Mutating a minibinder against sulfide dehydrogenase subunit beta

Let us begin with a phenylalanine, whose aromatic ring projects from a strand near loops carrying glycine, methionine and cysteine. It marks the site on our target, bacterial sulfide dehydrogenase subunit beta.

Here is the target: MFPIVSHQQLSKNVYRMRVTAPAVAEKTRPGQFVILIVDEKGERVPFTISAWDAKAGTVDFVYVAVGRTTSQLAGLKSGDALAHFVGPLGVPTEVERFGHVVAVASGYGVSAIVPILNALKEKGNRVTTILQAPDRERIFGEAELSSTSDKLILAIGEDGEDMSTSATKPIRKLLAERHRNPVDRVILMGSLCLMKVVSEITRPYKVKTMVHLTPLMVDGTGMCGACRVSVKGNNRFACVHGPEFDGHEISGWEVLMARRCTYADESIFQQGFQCRGCSQW

And here is the starting minibinder, 92 residues long: SREFFAEVIMEMNEKVRKLGDKASDEQVYALRGLQALVSPNIPKERMIKVLEANAKFNPKIKELLEKVKKGEIDPNDAALKFAEIVYETFLQ

Predicted starting complex, target first:
């Protein structure tokens, strides 16, 4: 059993849960995920770890309550327990001294990117963070991102604008000013549309652009193809080879987006808020 | 046991992570199979799909698949045996 220490609503449909899991907390590194099951009748769901405390033996994750399992999860309280909690899984984020790192975060990524930013700053990187939200009502985590960044830029959608890609404006500006203030690396946790668009914007500048494809575990199907991504012409899987991939090495973005949109009503798929670019679905 | 299953998943994750692009299809499918079997009650259909995806790599997995299809082993016991085979193959 994995006791729930705290459970907090961060904004409309967005929650943070802290769980006692000493074995996971001891081994977690930035960018990894867990698989959890709410009760003995439930199904497995993966969540990116947003914080941990090895001393207290706790693990935090942030999720959006948009499906059956995440709605069940949102109904739990401190003192309840999860039936299963397995991890850490996936490949930790690459953390080196790159220079100036531009981080882009939306949805679950607003919280999940924080341990990555801390690790980057500890390595001596300068960090500019872009917080993207569809509107002001859905902003959360501004204080935490500000404290973990050298500069924080808000990219808030407005009426009549493409709310899913508002971060592209500050990215283009940073790249236009690159000779005065170089951009050495981009790291992005957000929607598939944002990943595709930002990767294409940075490609001509040859700026390494790392995107985070959340694991996708379709209940009851046993489908091996749900996490599949083409990287340098090879099949890779987000749950095993990722979640971090080089966005310039991903091919077949349209196939990837269409595949993940097939599972659009799955709670995990929507963690970065609704994607408008691929949602011609 | 649940502890053994969780330990095999973590060790297999570490192995595949360290290998990166050098990880074989067998190793990748084994780890994906283990992740698919994180469940208190594994449907027979799911157990069969995991074993089918892995059977081409290992005769022991092919034998286990046939036992599950014939109802000779419970799916939850088969998941433990799958984890034992993965451990013996990659983690000793």
């Amino acid at each position: 059993m994995f006791p729930i220490v705290s459970h907090q609503q961060l904004s409309k449909n967005v929650y943070r849960m802290r769980v006692t899991a000493p074995a996971v907390a001891e081994k977690t590194r930035p960018g990894q995920f867990v698989i959890l099951i709410v009760d003995e009748k439930g199904e497995r769901v993966p969540f990116t770890i947003s914080a941990w405390d090895a001393k207290a033996g706790t693990v935090d994750f942030v999720y959006v309550a948009v499906g059956r399992t995440t709605s069940q999860l949102a109904g739990l309280k401190s003192g309840d327990a999860l039936a299963h909690f397995v991890g850490p899984l996936g490949v930790p984020t690459e953390v080196e001294r790159f220079g100036h790192v531009v981080a882009v975060a939306s949805g679950y990524g607003v919280s999940a990117i924080v341990p990555i930013l801390n690790a980057l700053k500890e390595k001596g990187n300068r960090v500019t963070t872009i917080l993207q939200a569809p509107d002001r009502e859905r902003i959360f985590g501004e204080a935490e991102l500000s404290s973990t960044s050298d500069k924080l830029i808000l990219a808030i959608g407005e009426d009549g604008e493409d709310m899913s890609t508002s971060a592209t404006k500050p990215i283009r500006k940073l790249l236009a000013e690159r000779h005065r203030n170089p951009v050495d690396r981009v790291i992005l946790m957000g929607s598939l549309c944002l990943m595709k668009v930002v990767s294409e914007i940075t490609r001509p500048y040859k700026v390494k652009t790392m995107v985070h494809l959340t694991p996708l575990m379709v209940d009851g199907t046993g489908m091996c193809g749900a996490c599949r991504v083409s990287v340098k012409g090879n099949n890779r899987f987000a749950c095993v080879h990722g979640p971090e991939f080089d966005g310039h090495e991903i091919s077949g973005w349209e196939v990837l987006m269409a595949r993940r949109c097939t599972y659009a009503d799955e709670s995990i798929f929507q963690q970065g808020f609704q994607c408008r670019g691929c949602s011609q679905w | 046991s649940r502890e053994f299953f969780a330990e095999v998943i973590m060790e297999m994750n570490e192995k595949v992570r360290k290998l990166g692009d050098k990880a074989s299809d067998e190793q990748v499918y084994a780890l994906r199979g283990l992740q698919a079997l994180v469940s208190p009650n594994i449907p027979k259909e799911r157990m069969i799909k995991v074993l089918e995806a892995n059977a081409k790599f290992n005769p022991k997995i092919k034998e286990l698949l046939e036992k599950v299809k014939k109802g000779e082993i419970d799916p939850n016991d088969a998941a433990l045996k799958f984890a034992e085979i993965v451990y013996e193959t990659f983690l000793q």

Every structure and outcome we discuss is computed, and none comes from an experiment. At each step, a script mutates the incumbent, the best design so far. Residues belong to the binder unless I assign them to the target.

1. We start with R17L, Y29G, R32Y and A36Y. Arg17, in helix 1, touches target Val91 and Pro92. In helix 2, Tyr29 has no consistent partner, Arg32 hydrogen-bonds to the backbone of target Cys224, and Ala36 bonds through its own backbone to target Arg44. The variant ranks far worse. Tyr32 keeps the packing at its position but loses the hydrogen bond, and Asp21 loses its salt bridge to target Arg236. Glycine may also loosen the helix, though we cannot separate these effects.

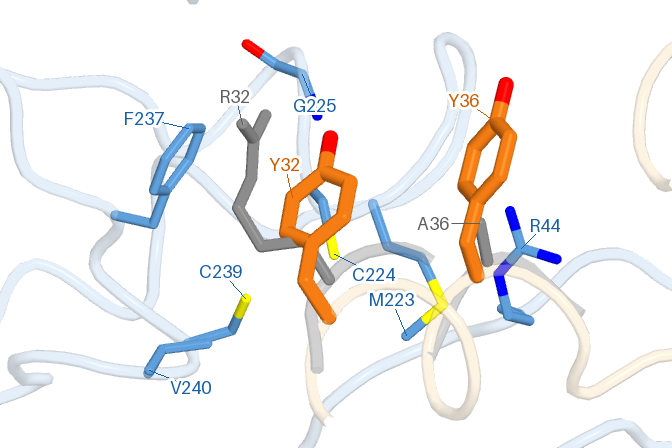
R32Y and A36Y near target Arg44, Cys224 and Phe237, with old side chains gray, new ones orange and target residues blue. Each close-up shows one of several predicted models, with close polar atoms joined by dashes; some don't hold up in repeat predictions, and the text doesn't count them.

2. Next comes E14W, replacing a helix 1 glutamate that forms a salt bridge with target Arg29. Predicted affinity falls sharply, and the binder cannot be placed reliably. Perhaps the bulky indole fits poorly here, but we have no contacts to confirm that.

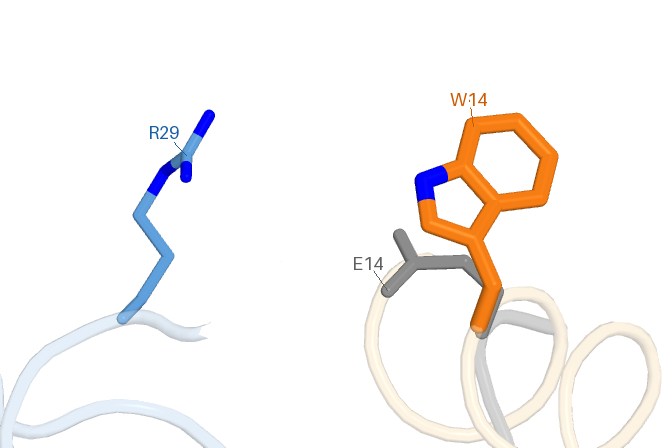
E14W beside target Arg29.

3. Now take R2P, E14D, L31E and R32G. Arg2 and Glu14 pair with target Glu40 and Arg29, respectively, while Leu31 and Arg32 rest against target Val240. This set scores far below the incumbent, leaving the binding geometry uncertain. A charge facing valine could be costly, as could proline and glycine within helices.

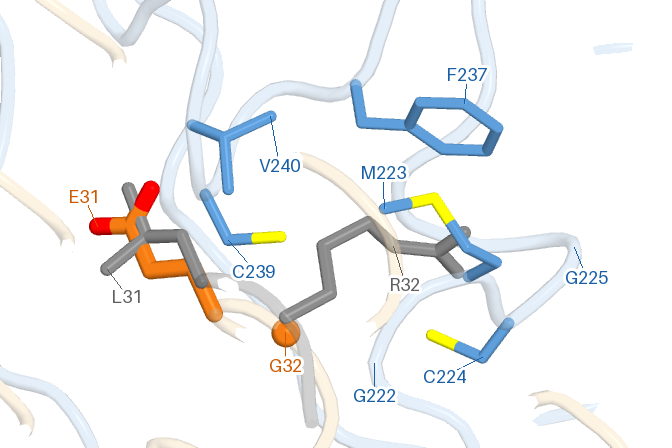
R32G and L31E near target Cys224, Phe237 and Val240.

4. What about L31A alone, at the helix 2 leucine touching target Val240? It is predicted to be severely damaging. Alanine still reaches that valine, but Gln35 loses contact with target Met217. The larger side chain probably fills space that supports the surrounding interface.

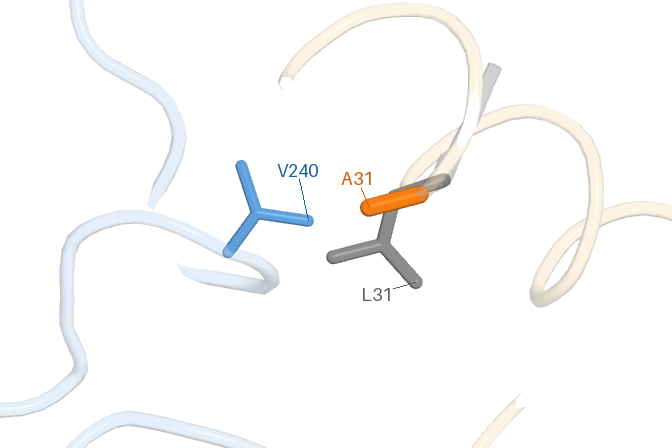
L31A beside target Val240.

5. This step combines R2E, V16A, N41K and R46Y. Arg2 pairs with target Glu40, and Arg46, in helix 3, with target Glu43 and Asp219. Val16 and Asn41 only graze the target. The result is far inferior by the score, with no dependable placement. Removing arginines from acidic surroundings while adding a glutamate plausibly spoils the charge match.

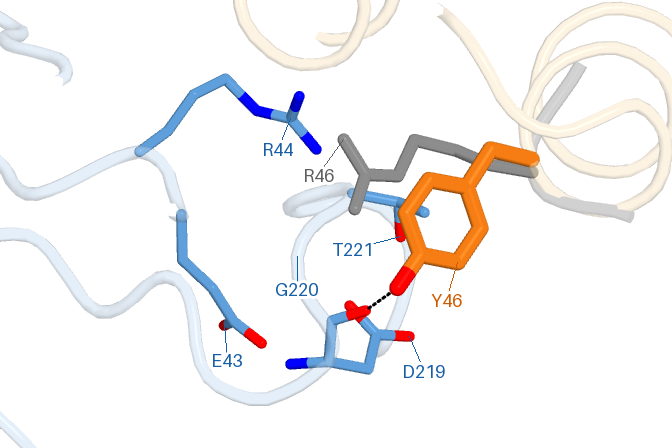
R46Y near target Glu43, Arg44 and Asp219.

6. Consider N13T, D21S, A36G and R46V. Asn13, in helix 1, hydrogen-bonds to the backbone of target Gly90. Asp21 and Arg46 make their salt bridges, and Ala36 bonds to target Arg44. Predicted affinity falls steeply. Gly36 keeps its backbone bond, but Thr13 offers only packing, and the salt bridges at 21 and 46 disappear. These polar losses may add up.

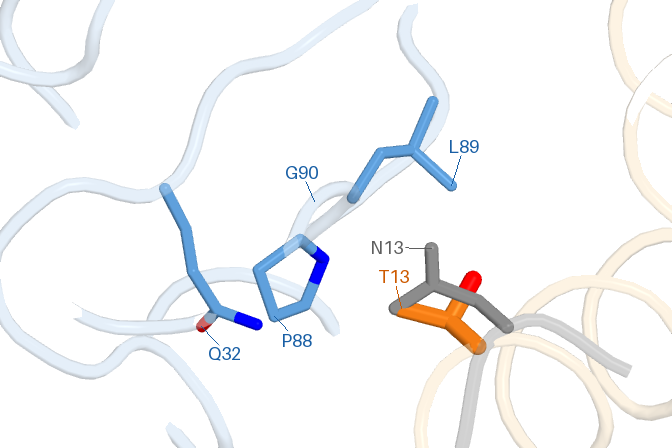
N13T near target Leu89 and Gly90.

7. With A6D, we change a helix 1 alanine that makes no lasting contact with the target. The variant ranks better and becomes the incumbent. Asp6 hydrogen-bonds to target His84 and touches target Val86, while helix 2 gains contacts with target Gly222 and Met223. The carboxylate seems to reach a polar partner that alanine could not use.

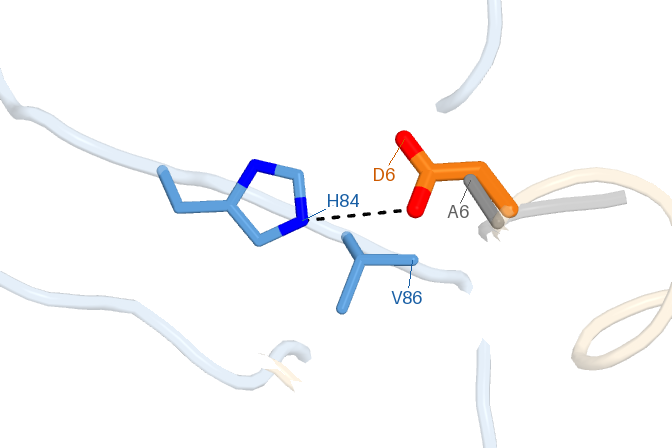
A6D beside target His84 and Val86.

8. On that background come M10V, N13I, V28D and V38W. Met10 touches target Gly87, and Asn13 bonds to target Gly90. Val28, in helix 2, meets target Phe237, Val240 and His241, while the loop residue Val38 meets target Ile35, His84 and Val86. The combination scores far below the incumbent. No trustworthy arrangement emerges, so a buried charge at 28 and crowding at 38 remain guesses.

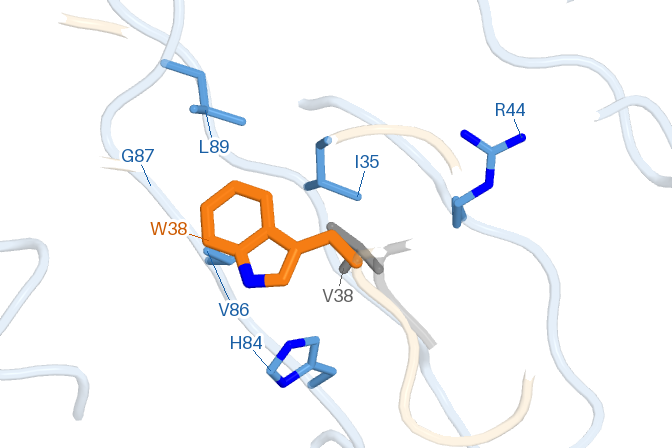
V38W, overlaid on the earlier design's pose, near target Ile35, His84 and Val86.

9. V38S changes only that loop valine, nestled against target Ile35, His84 and Val86. It ranks far worse. Serine hydrogen-bonds to the histidine but gives up the nonpolar packing, and Asp6 loses its own bond to that histidine. The new hydrogen bonds apparently cannot repay those losses.

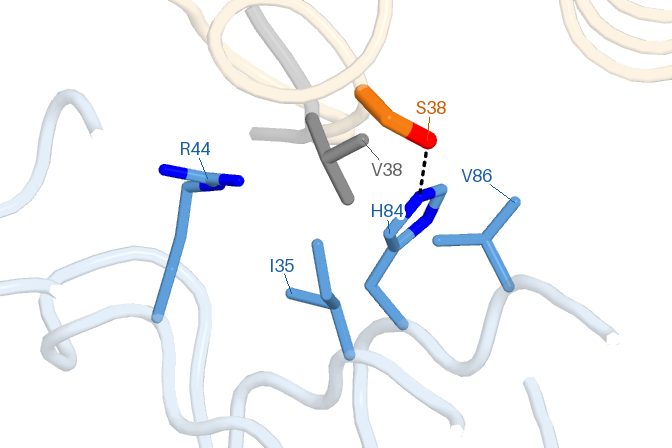
V38S among target Ile35, His84 and Val86.

10. Back in helix 1, M10Y replaces the methionine lying against target Gly87. Predicted affinity rises, and we carry the mutation forward with A6D. Tyr10 lies against target Lys27 and Pro88, whose hydrocarbon portions probably suit a flat ring. Notice that Glu14 loses its salt bridge here, so that pairing appears dispensable.

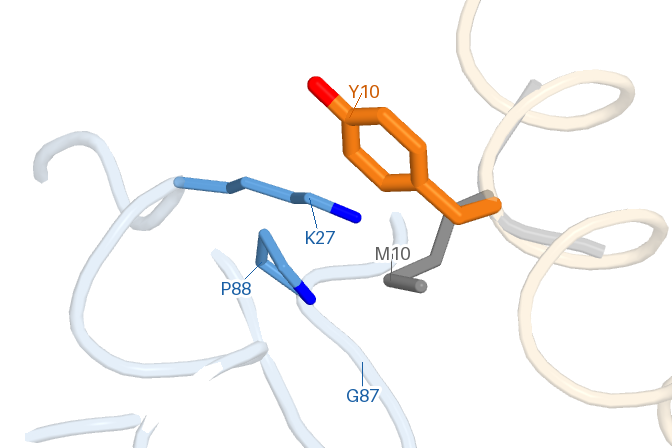
M10Y near target Lys27, Gly87 and Pro88.

11. Now we try N13E, V28F, L31Y and V50I. Asn13 bonds to target Gly90, Val28 touches target Phe237 and His241, Leu31 meets target Val240, and Val50, in helix 3, meets target Met223. Together they are predicted to be highly damaging, and the binder's position is unresolved. Every replacement is larger, which suggests overcrowding.

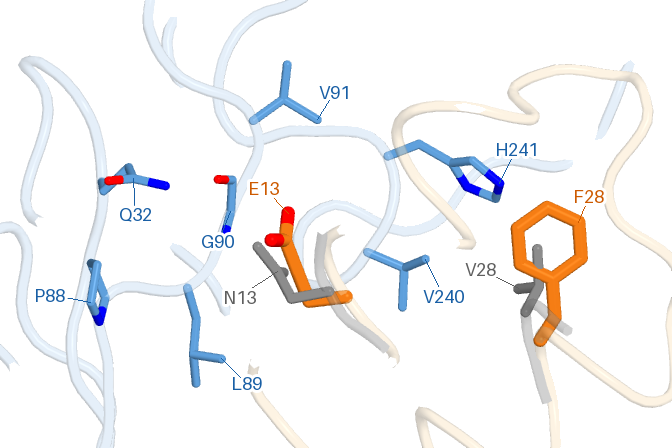
N13E and V28F near target Leu89, Gly90, Val240 and His241.

12. R32Q replaces the arginine that touches target Met223, Phe237 and Val240 and bonds to target Cys224. It is predicted to be tolerated, ranking about level, and the incumbent stays. Glutamine loses the hydrogen bond but keeps the packing and adds target Cys239, while Glu14 regains its salt bridge. Packing may matter more than charge at position 32.

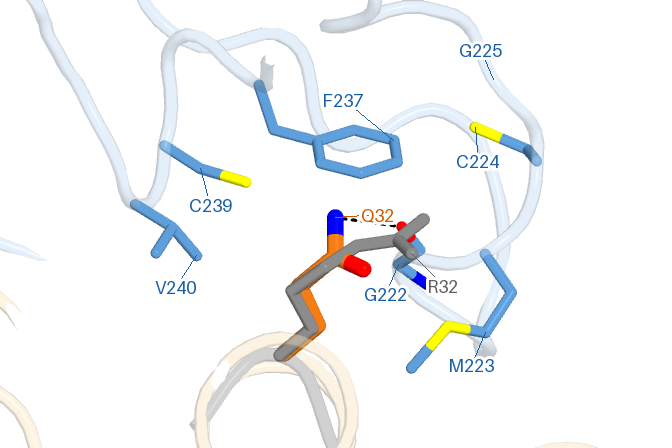
R32Q near target Met223, Cys224, Phe237 and Cys239.

13. Take R2L, N13H, V28T and K49Y. Arg2 now touches target His84, Asn13 bonds to target Gly90, Val28 meets target Phe237 and His241, and Lys49, in helix 3, meets target Thr221. By the score, this variant is much inferior. Thr28 trades target His241 for target Val240, Tyr49 makes only glancing contact, and Val50 leaves target Met223. Yet Leu2 and His13 preserve the old interactions, so the contacts do not readily explain so large a drop.

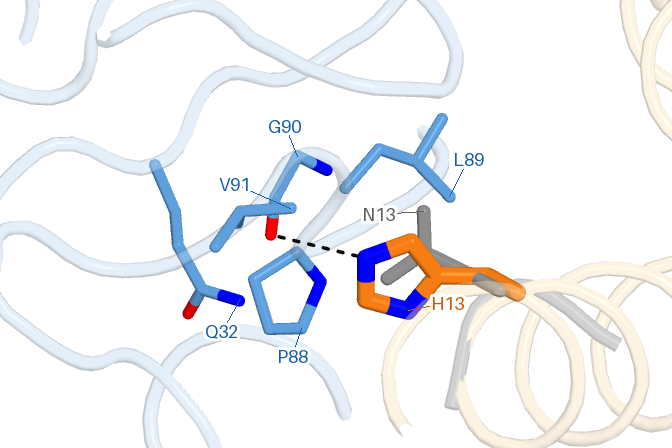
N13H near target Leu89 and Gly90.

14. Next are R2D, D6E, R32N and R46N. Arg2 and Asp6 share target His84, Arg32 spans target Met223, Phe237 and Val240, and Arg46 pairs with target Glu43. The variant scores below the incumbent. Positions 2 and 6 release the histidine, Asn32 retains only the methionine, and Asn46 makes no salt bridge. Both reach and charge may contribute.

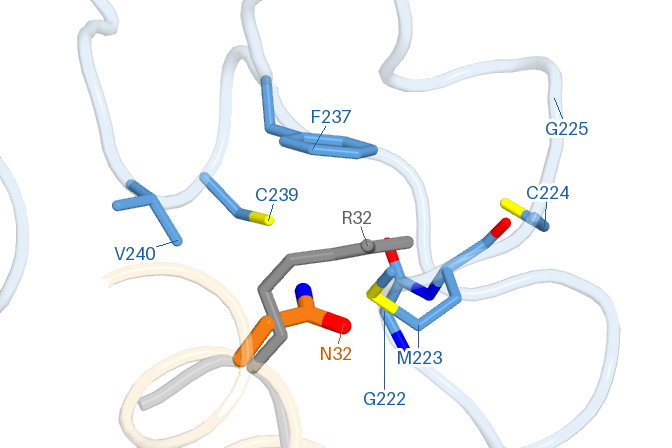
R32N near target Met223, Phe237 and Val240.

15. Here we have R17W, L19E, D21F and I42V. Arg17 touches target Val91 and Pro92, close to the positive target Arg29, and Asp21, in a loop, pairs with target Arg236. Leu19 and Ile42 lack regular target partners. The set is predicted to be advantageous, and all of it is carried forward. Trp17 keeps the packing and leans on target Arg29. Phe21 contacts target Val231, Arg236, His241 and Phe245, with its backbone bonding to that arginine. Less repulsion and more buried surface are likely reasons, though no single mutation can take the credit.

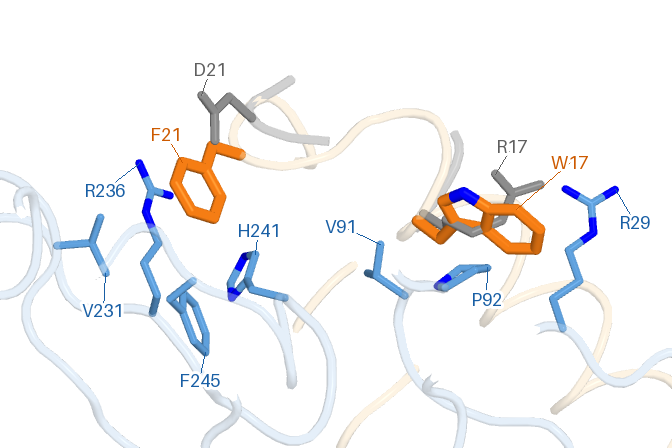
R17W and D21F near target Arg29, Pro92, Arg236 and Phe245.

16. Y10F removes the hydroxyl from the ring touching target Lys27 and Pro88. Predicted affinity is essentially unchanged, so the incumbent keeps tyrosine. Phenylalanine makes the same contacts, suggesting that the ring does the work.

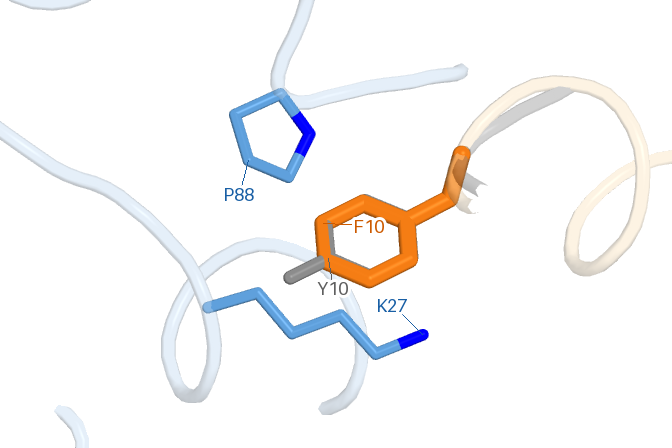
Y10F beside target Lys27 and Pro88.

Our best design therefore comes from step 15. It carries A6D, M10Y, R17W, L19E, D21F and I42V, ranks far better than the start, and has a confidently predicted interface.

Here is its sequence: SREFFDEVIYEMNEKVWKEGFKASDEQVYALRGLQALVSPNVPKERMIKVLEANAKFNPKIKELLEKVKKGEIDPNDAALKFAEIVYETFLQ

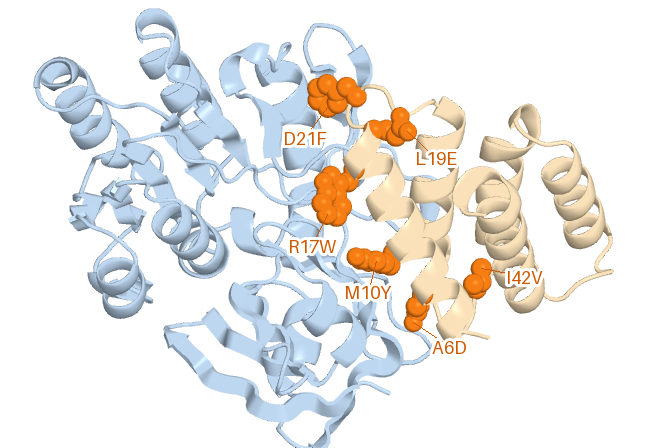
The whole final complex, with the target pale blue, the binder pale orange and side chains that differ from the start as orange spheres.

So what does this target want? From single mutations, the predictions favor aspartate at binder position 6 facing target His84, an aromatic ring at 10 against target Lys27 and Pro88, and nonpolar packing from Leu31 and Val38. Position 32 accepts arginine or glutamine, both long enough to reach target Phe237.

From grouped mutations, and so less certainly, the predictions favor aromatics at 17 and 21, with Asn13, Val28 and Arg46 retained. They argue against alanine at 31, serine at 38 and tryptophan at 14, and more tentatively against putting charge or extra bulk into the nonpolar contacts at 28 and 31.